The binder covered a largely hydrophobic patch on hydrogenase-2 assembly chaperone from Providencia, formed by one helix, the neighbouring strands and several loops, with charged residues around the rim. Nothing here was made or tested, so structures and binding outcomes alike are predictions.

Target: MSDDIKGYEANPRPLVEAAFQRVVEQSMHDLSFLHPTMPVYASDFVLFEHQWVGVVITPWMLSAVILPGPEQYWQRRSVGDKLGLILPYGEMTYTVGELEGLTQYLACSLMSPLDKGLSIEQGIHLVDDCRRILLSLPVSDPNIPQSPARRALFARHLKGA

Starting 63-residue binder: SSDSSFESILYILLKLAKNNPGFKENREEIIDELVEILSRYSDESPEEIKEKVEEALDIIEEQ

The two are predicted to dock like this:
Amino acid sequence: MSDDIKGYEANPRPLVEAAFQRVVEQSMHDLSFLHPTMPVYASDFVLFEHQWVGVVITPWMLSAVILPGPEQYWQRRSVGDKLGLILPYGEMTYTVGELEGLTQYLACSLMSPLDKGLSIEQGIHLVDDCRRILLSLPVSDPNIPQSPARRALFARHLKGA
Amino acid sequence: SSDSSFESILYILLKLAKNNPGFKENREEIIDELVEILSRYSDESPEEIKEKVEEALDIIEEQ
């Protein structure tokens, strides 16, 4: 039996929102560092090279999130493992996460903790704007070079740190 | 709730855009796109927003 993680055939946005909302309800409430009014909100997820890519905001953070896509299998990794990934916006380091109701996912923190001065409307727009920038800035090089980190997603590269 | 939120937003979006491998060769076009995006978060004119973008870039690039 393979420990491989089978990707999602459909846009995982509702599952991402539900998983993070569960964290709010179960453990992330009544803490002084939390944004007092920011809800859980995710962008639409878009496929990039067979991975689902989106952005999520919660009362405590704004994060890019990558999940396995259709016909894709990920090697299970240790939570907290780090991977360098190349997306159209360039290379950044992602961390392996795991929540009830989701497969393992890759996350890159964009803001943690949240600026408490953000309005809900600003937070929601920021989520969508960040997802746009990650994948679709009109000046991105469409012929992005292959990298070991991108191949590692498909080839299950195991070298941590 | 304040002008400090705009700066938080500016730095995040600028950091993402600057990470783009084509940023150096497409600097002016990317800055213009950022100004358009940032107008969602500010009542200032495009010129004032652009000035803030350029000031933030100066700070980041001095490091």

The binder's first helix lay across target L118, M111, L126 and Y89, while its second met H125, D129 and R132. Below, residues numbered up to 60 are the binder's and higher ones are the target's. Each step was compared with the parent, the best design at that point.

## Step 1

I12Y and L13F enlarged helix 1 residues that touched target M111 and L126/I133, respectively. I30L altered a helix 2 residue with no steady contact. The variant was predicted to bind far more weakly than the parent. Both rings reached C130, but the binder shifted, and N19 and N20 lost their hydrogen bonds to Y89. The added bulk probably did not fit.

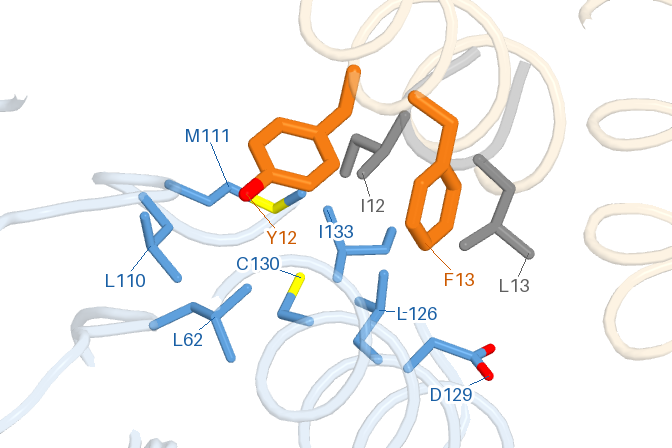
L13F and I12Y near L110, M111, L126 and C130, with old side chains gray, new ones orange and target residues blue. Only one of the repeated predictions is pictured each time, with dashes for its possible hydrogen bonds; the text counts only contacts that most of the models share.

## Step 2

S4P, S5G and N19K changed the ends of helix 1. S4 had grazed target D115, S5 had hydrogen-bonded to the G117/L118 backbone, and N19 to the Y89/E91 backbone. Predicted affinity stayed about level. P4 met G117, G5 made only faint contact, and K19 lay against Y89 and M92, so new packing may have offset the lost bonds.

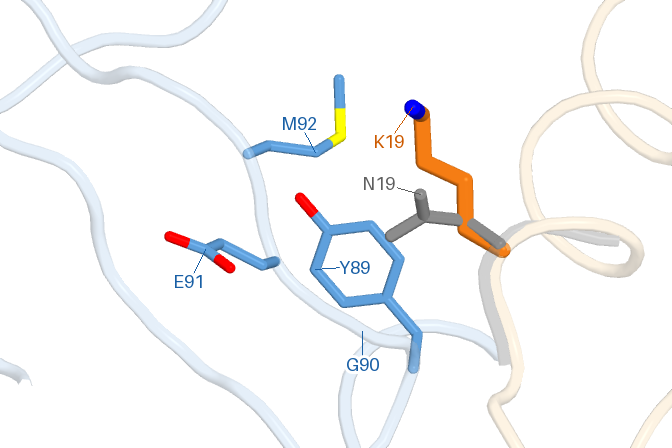
N19K beside target Y89, E91 and M92.

## Step 3

N19S, E33D and I37V shortened the Y89/E91 hydrogen bonder, the salt-bridge partner of target R132, and a helix 2 residue resting on D129, R132 and I133. Modelling suggested much poorer binding. S19 and D33 hardly reached the target, and V37 lost R132, so several contacts thinned at once.

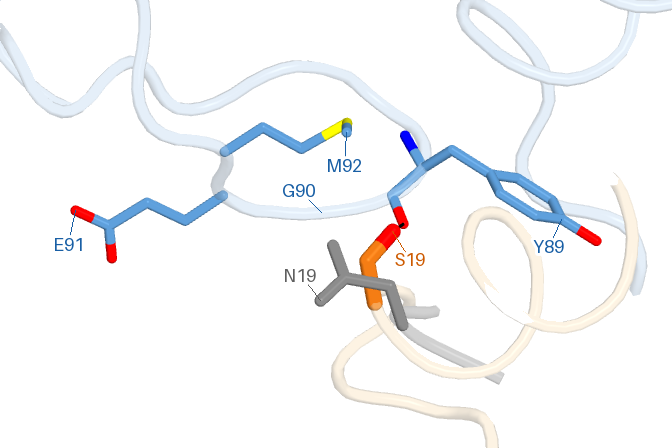
N19S beside target Y89, E91 and M92.

## Step 4

N19M and I37Y revisited two of those sites, and P21M replaced a loop residue skimming target P88 to G90. Predicted binding went down. M19 traded its hydrogen bonds for packing on M92, M21 reached I144, and Y37 gained no partners. Losing the bonds or the proline's rigidity may have outweighed the new packing.

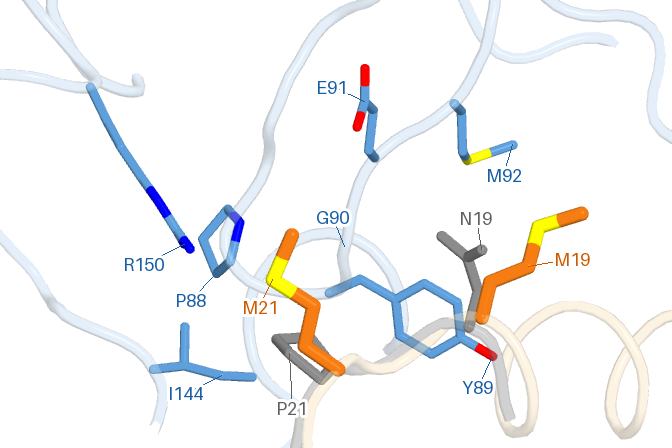
P21M and N19M near target Y89, M92 and I144.

## Step 5

S8D replaced a serine hydrogen-bonded to target D115, and N26E a residue touching V139. Y41F removed the hydroxyl from a helix 2 tyrosine bonded to D129 and the H125/L126 backbone. This variant was a far weaker predicted binder, with no reliable pose. An acid facing D115 and the missing hydroxyl were both plausible causes.

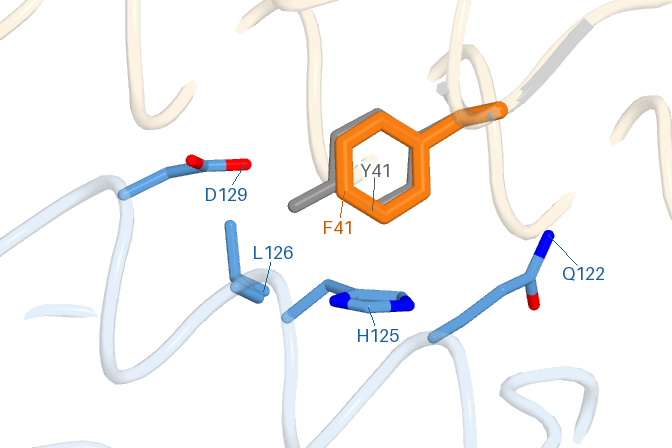
Y41F laid onto the parent's pose, with target Q122, H125, L126 and D129.

## Step 6

S5A, I12V and E33D trimmed the residues contacting target G117/L118, M111 and R132, respectively. The result was a predicted affinity gain, and all three were carried forward. A5 packed against G117 and L118, V12 touched L110 as well as M111, and Y41 added packing on L126, while D33 lost the salt bridge. Smaller side chains may have seated helix 1 better, though no single mutation could be credited.

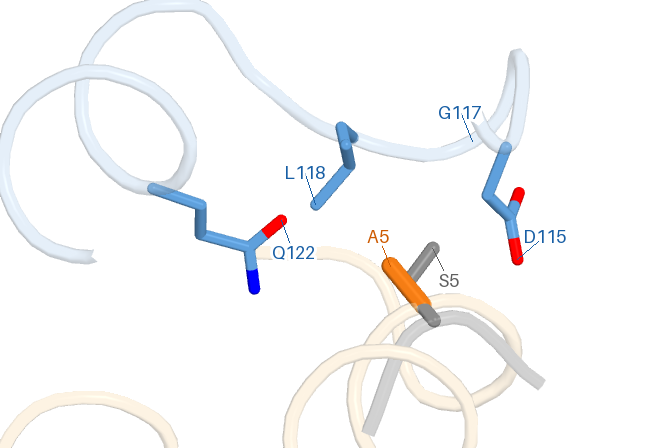
S5A beside target G117 and L118.

## Step 7

I30E and I60L changed residues in helices 2 and 3 with no steady target contact, while I37V shortened one lying on target D129 and I133. The calculation pointed to much poorer binding and gave no dependable pose. If I30 supported the binder's own core, a charge there could have disturbed the fold.

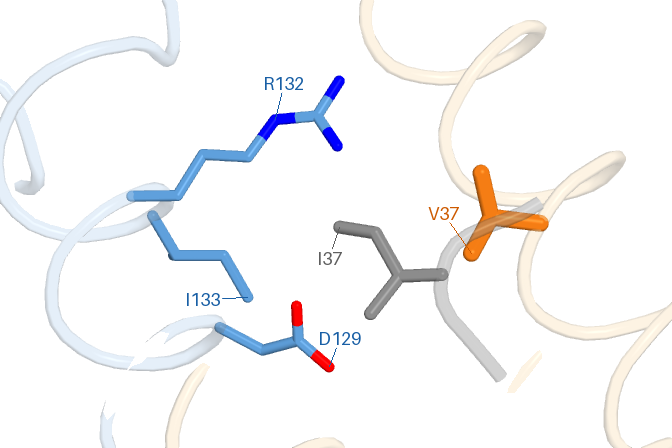
I37V laid onto the parent's pose, with target D129, R132 and I133.

## Step 8

I37V returned with two helix 1 mutations, K15R and A17F. K15 had no steady contact, and A17 just brushed target I133. Predicted binding went up, making this the new parent. R15 packed on M92 and hydrogen-bonded to the S109 backbone, F17 and L16 packed on I133, and V37 kept only D129. Helix 1 probably benefited from covering more surface. With I37V and E33D both accommodated here, suspicion fell on their companions in steps 3 and 7.

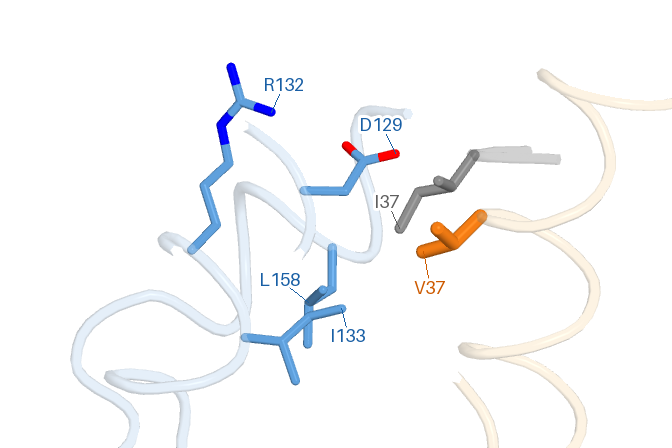
I37V beside target D129, R132 and I133.

## Step 9

N19S shortened the residue bonded to target Y89 and E91, N26Y enlarged one grazing V139, and I30E charged a position without steady contact. The variant was expected to bind far more weakly than the parent. No convincing pose emerged, and since N19S and I30E had each appeared in an earlier large loss, either could have been responsible.

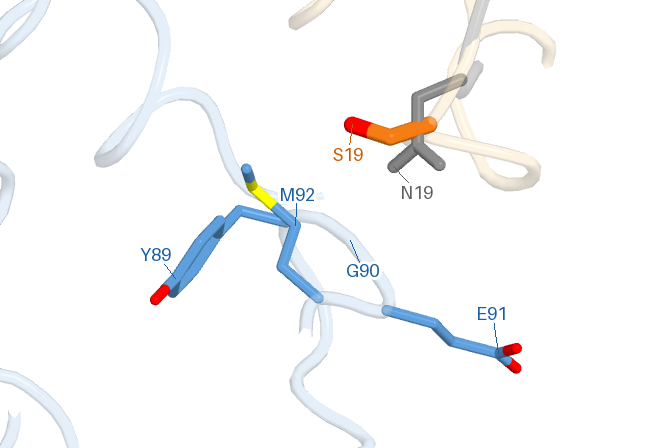
N19S beside target Y89, E91 and M92.

## Step 10

L16I reshaped a helix 1 residue nestled against target Y89, C130 and I133. It came with S4P, at the fringe near D115, and I30E again. Predicted affinity fell steeply, leaving no trustworthy pose. S4P had been tolerated in step 2, making the recurring glutamate or the β-branched isoleucine likelier causes.

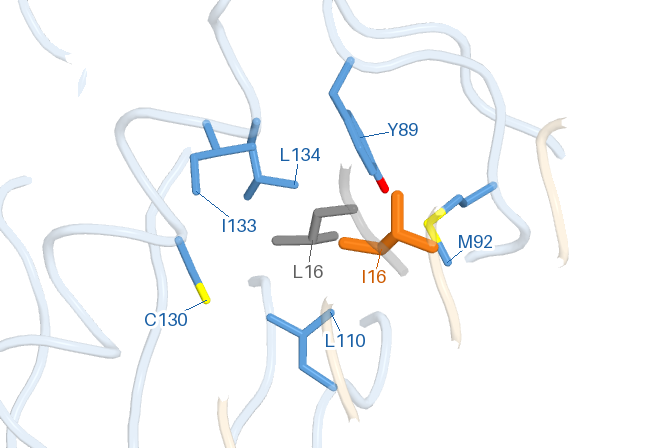
L16I laid onto the parent's pose, with target Y89, C130 and I133.

## Step 11

S8D, I9T and L16M all lay on the binding face of helix 1, where the old residues met target D115, L118/Q122/L126 and Y89/C130/I133, respectively. Modelling indicated much poorer binding and could not place the binder with confidence. Repulsion from D115 was again plausible, as was a poor match between polar threonine and the leucines.

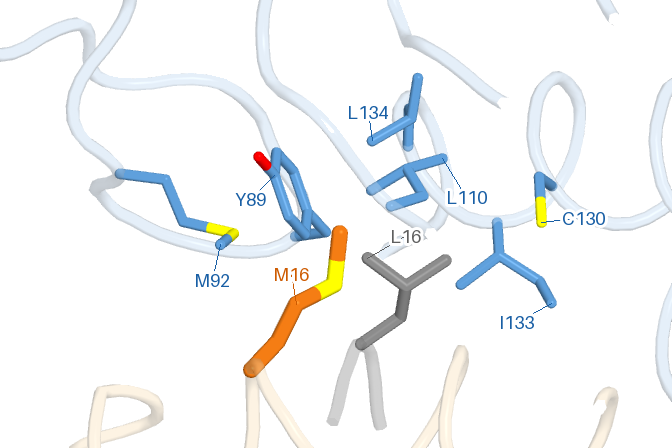
L16M laid onto the parent's pose, with target Y89, C130 and I133.

## Step 12

L16F enlarged the leucine on target Y89, C130 and I133, and G22M replaced a loop glycine grazing P138. Y41E removed the tyrosine spanning Q122, H125, L126 and D129. Predicted binding dropped sharply. F16 additionally reached M92, L110 and L134, but N19 lost both hydrogen bonds, M22 found no steady partner, and E41 only bonded to H125. The wider reach at 16 apparently could not offset those losses.

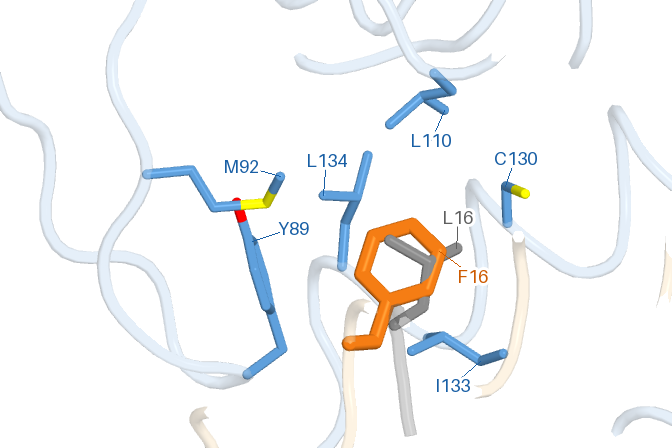
L16F among target Y89, M92, L110, C130, I133 and L134.

## Step 13

S4P, E7R and I30Q changed residues with no firm hold on the target, S4 merely skimming D115. The variant was predicted to be a far weaker binder and had no reliable pose. Contacts did not explain this, although another polar residue at 30 fitted the idea of a disturbed core.

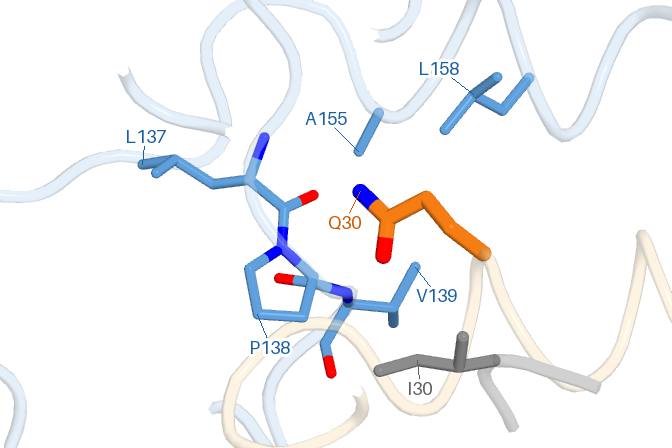
I30Q laid onto the parent's pose, with target L137, P138 and V139.

## Step 14

P21E and D33G replaced residues that grazed target P88 to G90 and V139, respectively, while Y41F removed the hydroxyl near D129. The outcome was a predicted affinity loss. E21 formed a salt bridge with R150, and F41 kept its packing but lost every hydrogen bond. That suggested the hydroxyl mattered, although glycine could also have loosened helix 2.

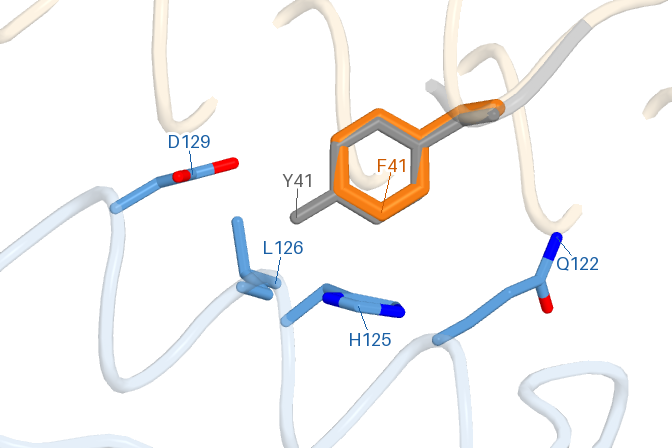
Y41F beside target Q122, H125, L126 and D129.

## Step 15

I9S, F17I and N19F altered the helix 1 contacts with target L118/Q122/L126, I133 and Y89/E91/M92, respectively. The computed result was much poorer binding. I17 kept I133, but S9 scarcely reached the leucines, F19 retained only M92, and Y41 lost H125. The helix had probably lost its grip at both ends.

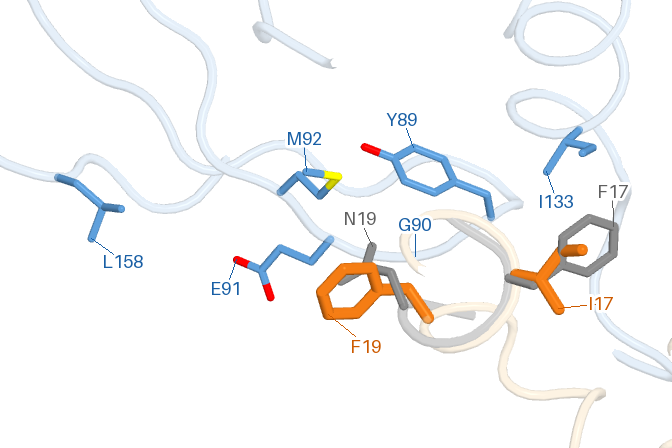
N19F and F17I near target Y89, E91, M92 and I133.

## Step 16

R15Q replaced the arginine on target M92 and S109, N19L the Y89/E91 hydrogen bonder, and Y41H the tyrosine bonded to D129. Predicted binding was far below the parent's. Q15 made no steady contact, L19 kept only M92, and H41 only packed on Q122 and H125. N20 also lost its backbone bond to Y89. So many missing hydrogen bonds likely explained the drop.

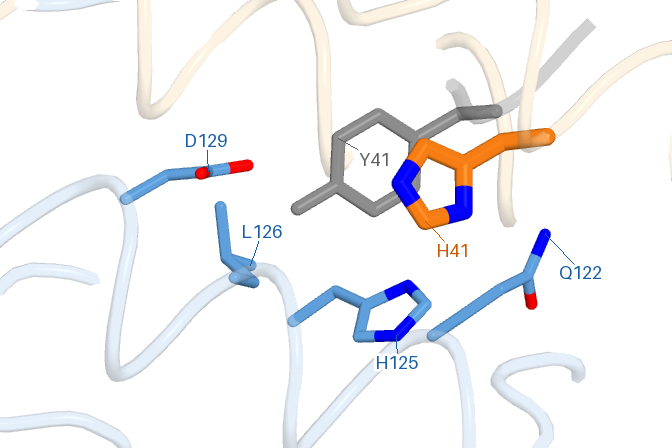
Y41H beside target Q122, H125, L126 and D129.

## Step 17

I9V trimmed the residue on target L118, Q122 and L126, F17N removed the ring on I133, and E36K reversed a charge with no steady contact. The variant was predicted to bind about as well as the parent, which was retained. V9 kept only L126, N17 hardly met I133, and R15 lost its contacts. Those interactions therefore looked dispensable, unless K36 compensated in a way the contacts did not show.

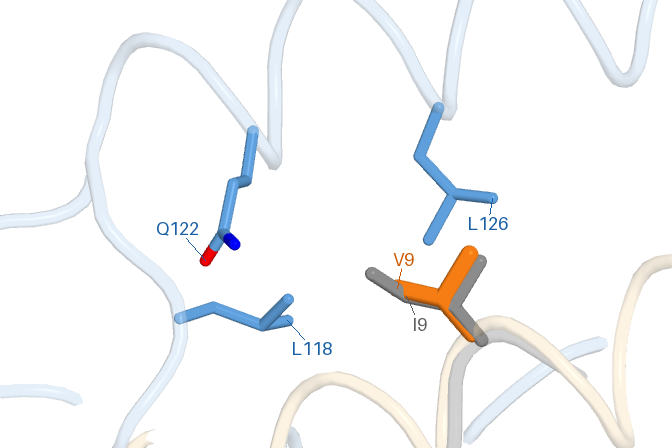
I9V beside target L118, Q122 and L126.

## Step 18

L16F and F17R changed neighbours that shared target I133, with L16 also on Y89 and C130. Y41N shortened the tyrosine spanning Q122 to D129. Predicted affinity fell heavily, and no credible pose was found. As in step 12, crowding at 16 or the missing ring at 41 could have been to blame.

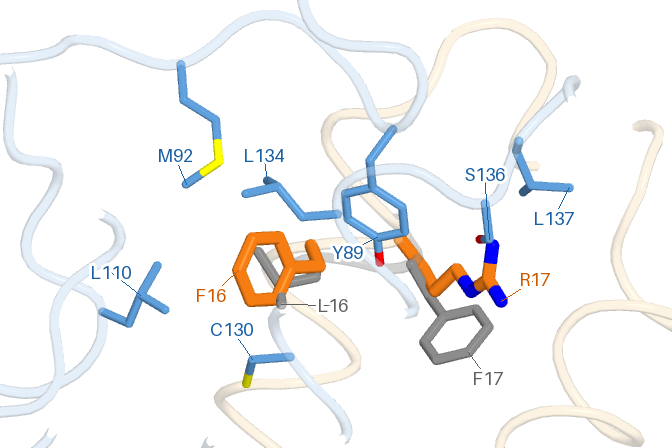
L16F and F17R near target Y89, C130, L134 and L137.

## Step 19

I9V again trimmed the contact with target L118, Q122 and L126. N19F replaced the Y89/E91 hydrogen bonder, and N20V a loop residue touching P138 and backbone-bonded to Y89. Modelling suggested much poorer binding. V9 kept L126, and V20 kept its bond and packed on Y89 and P138, but F19 held only M92. As I9V had been tolerated in step 17, position 19 was the leading suspect.

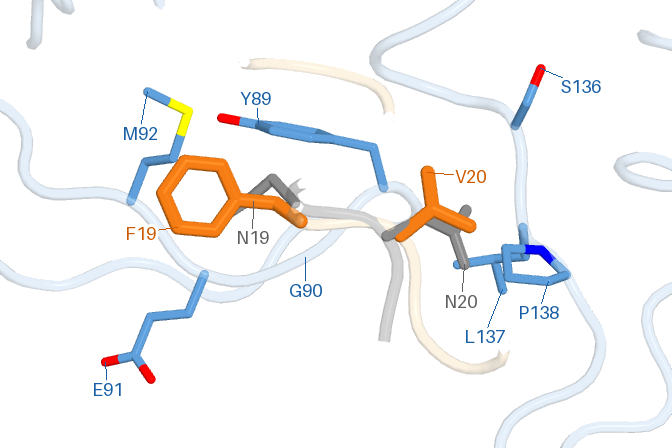
N19F and N20V near target Y89, E91, M92 and P138.

## What the predictions favor

The best design came from step 8 and was predicted to bind far better than the start. It carried S5A, I12V, K15R, A17F, E33D and I37V.

Final binder: SSDSAFESILYVLLRLFKNNPGFKENREEIIDDLVEVLSRYSDESPEEIKEKVEEALDIIEEQ

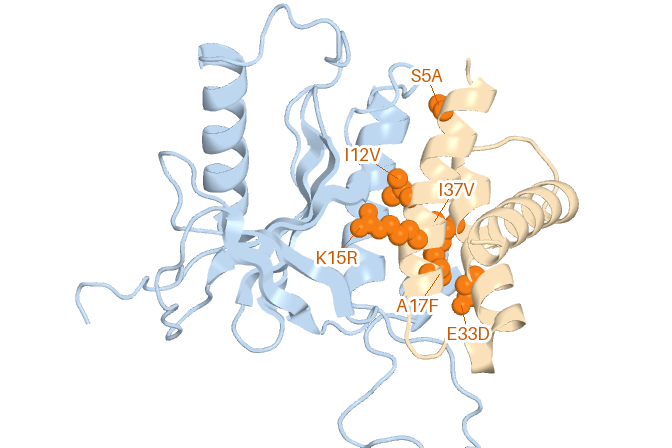
The final complex, with the target pale blue, the binder pale orange and side chains differing from the start as orange spheres.

Mutations always came in threes, so each preference is an inference. The predictions favor modest aliphatic side chains along binder helix 1: alanine at 5 against target G117/L118, isoleucine or valine at 9 on L126, valine at 12 on L110/M111, and leucines at 13 and 16 on the target helix. R15 and F17 extended that face but looked less essential.

Around it, they favor hydrogen-bonding partners: serine at 8 for target D115, asparagine at 19 for the Y89/E91 backbone (lysine was tolerated), and tyrosine at 41, supplying both a ring and a hydroxyl near H125, L126 and D129. Binder N20 bonded to Y89 through its backbone, and R40 paired with D129.

The changes to avoid, on these predictions, are aromatics at 12, 13 or 16, an acid at 8, small polar residues at 9, serine or hydrophobic residues at 19, any of the replacements tried for Y41, and polar residues at 30, even though that position made no steady contact with the target.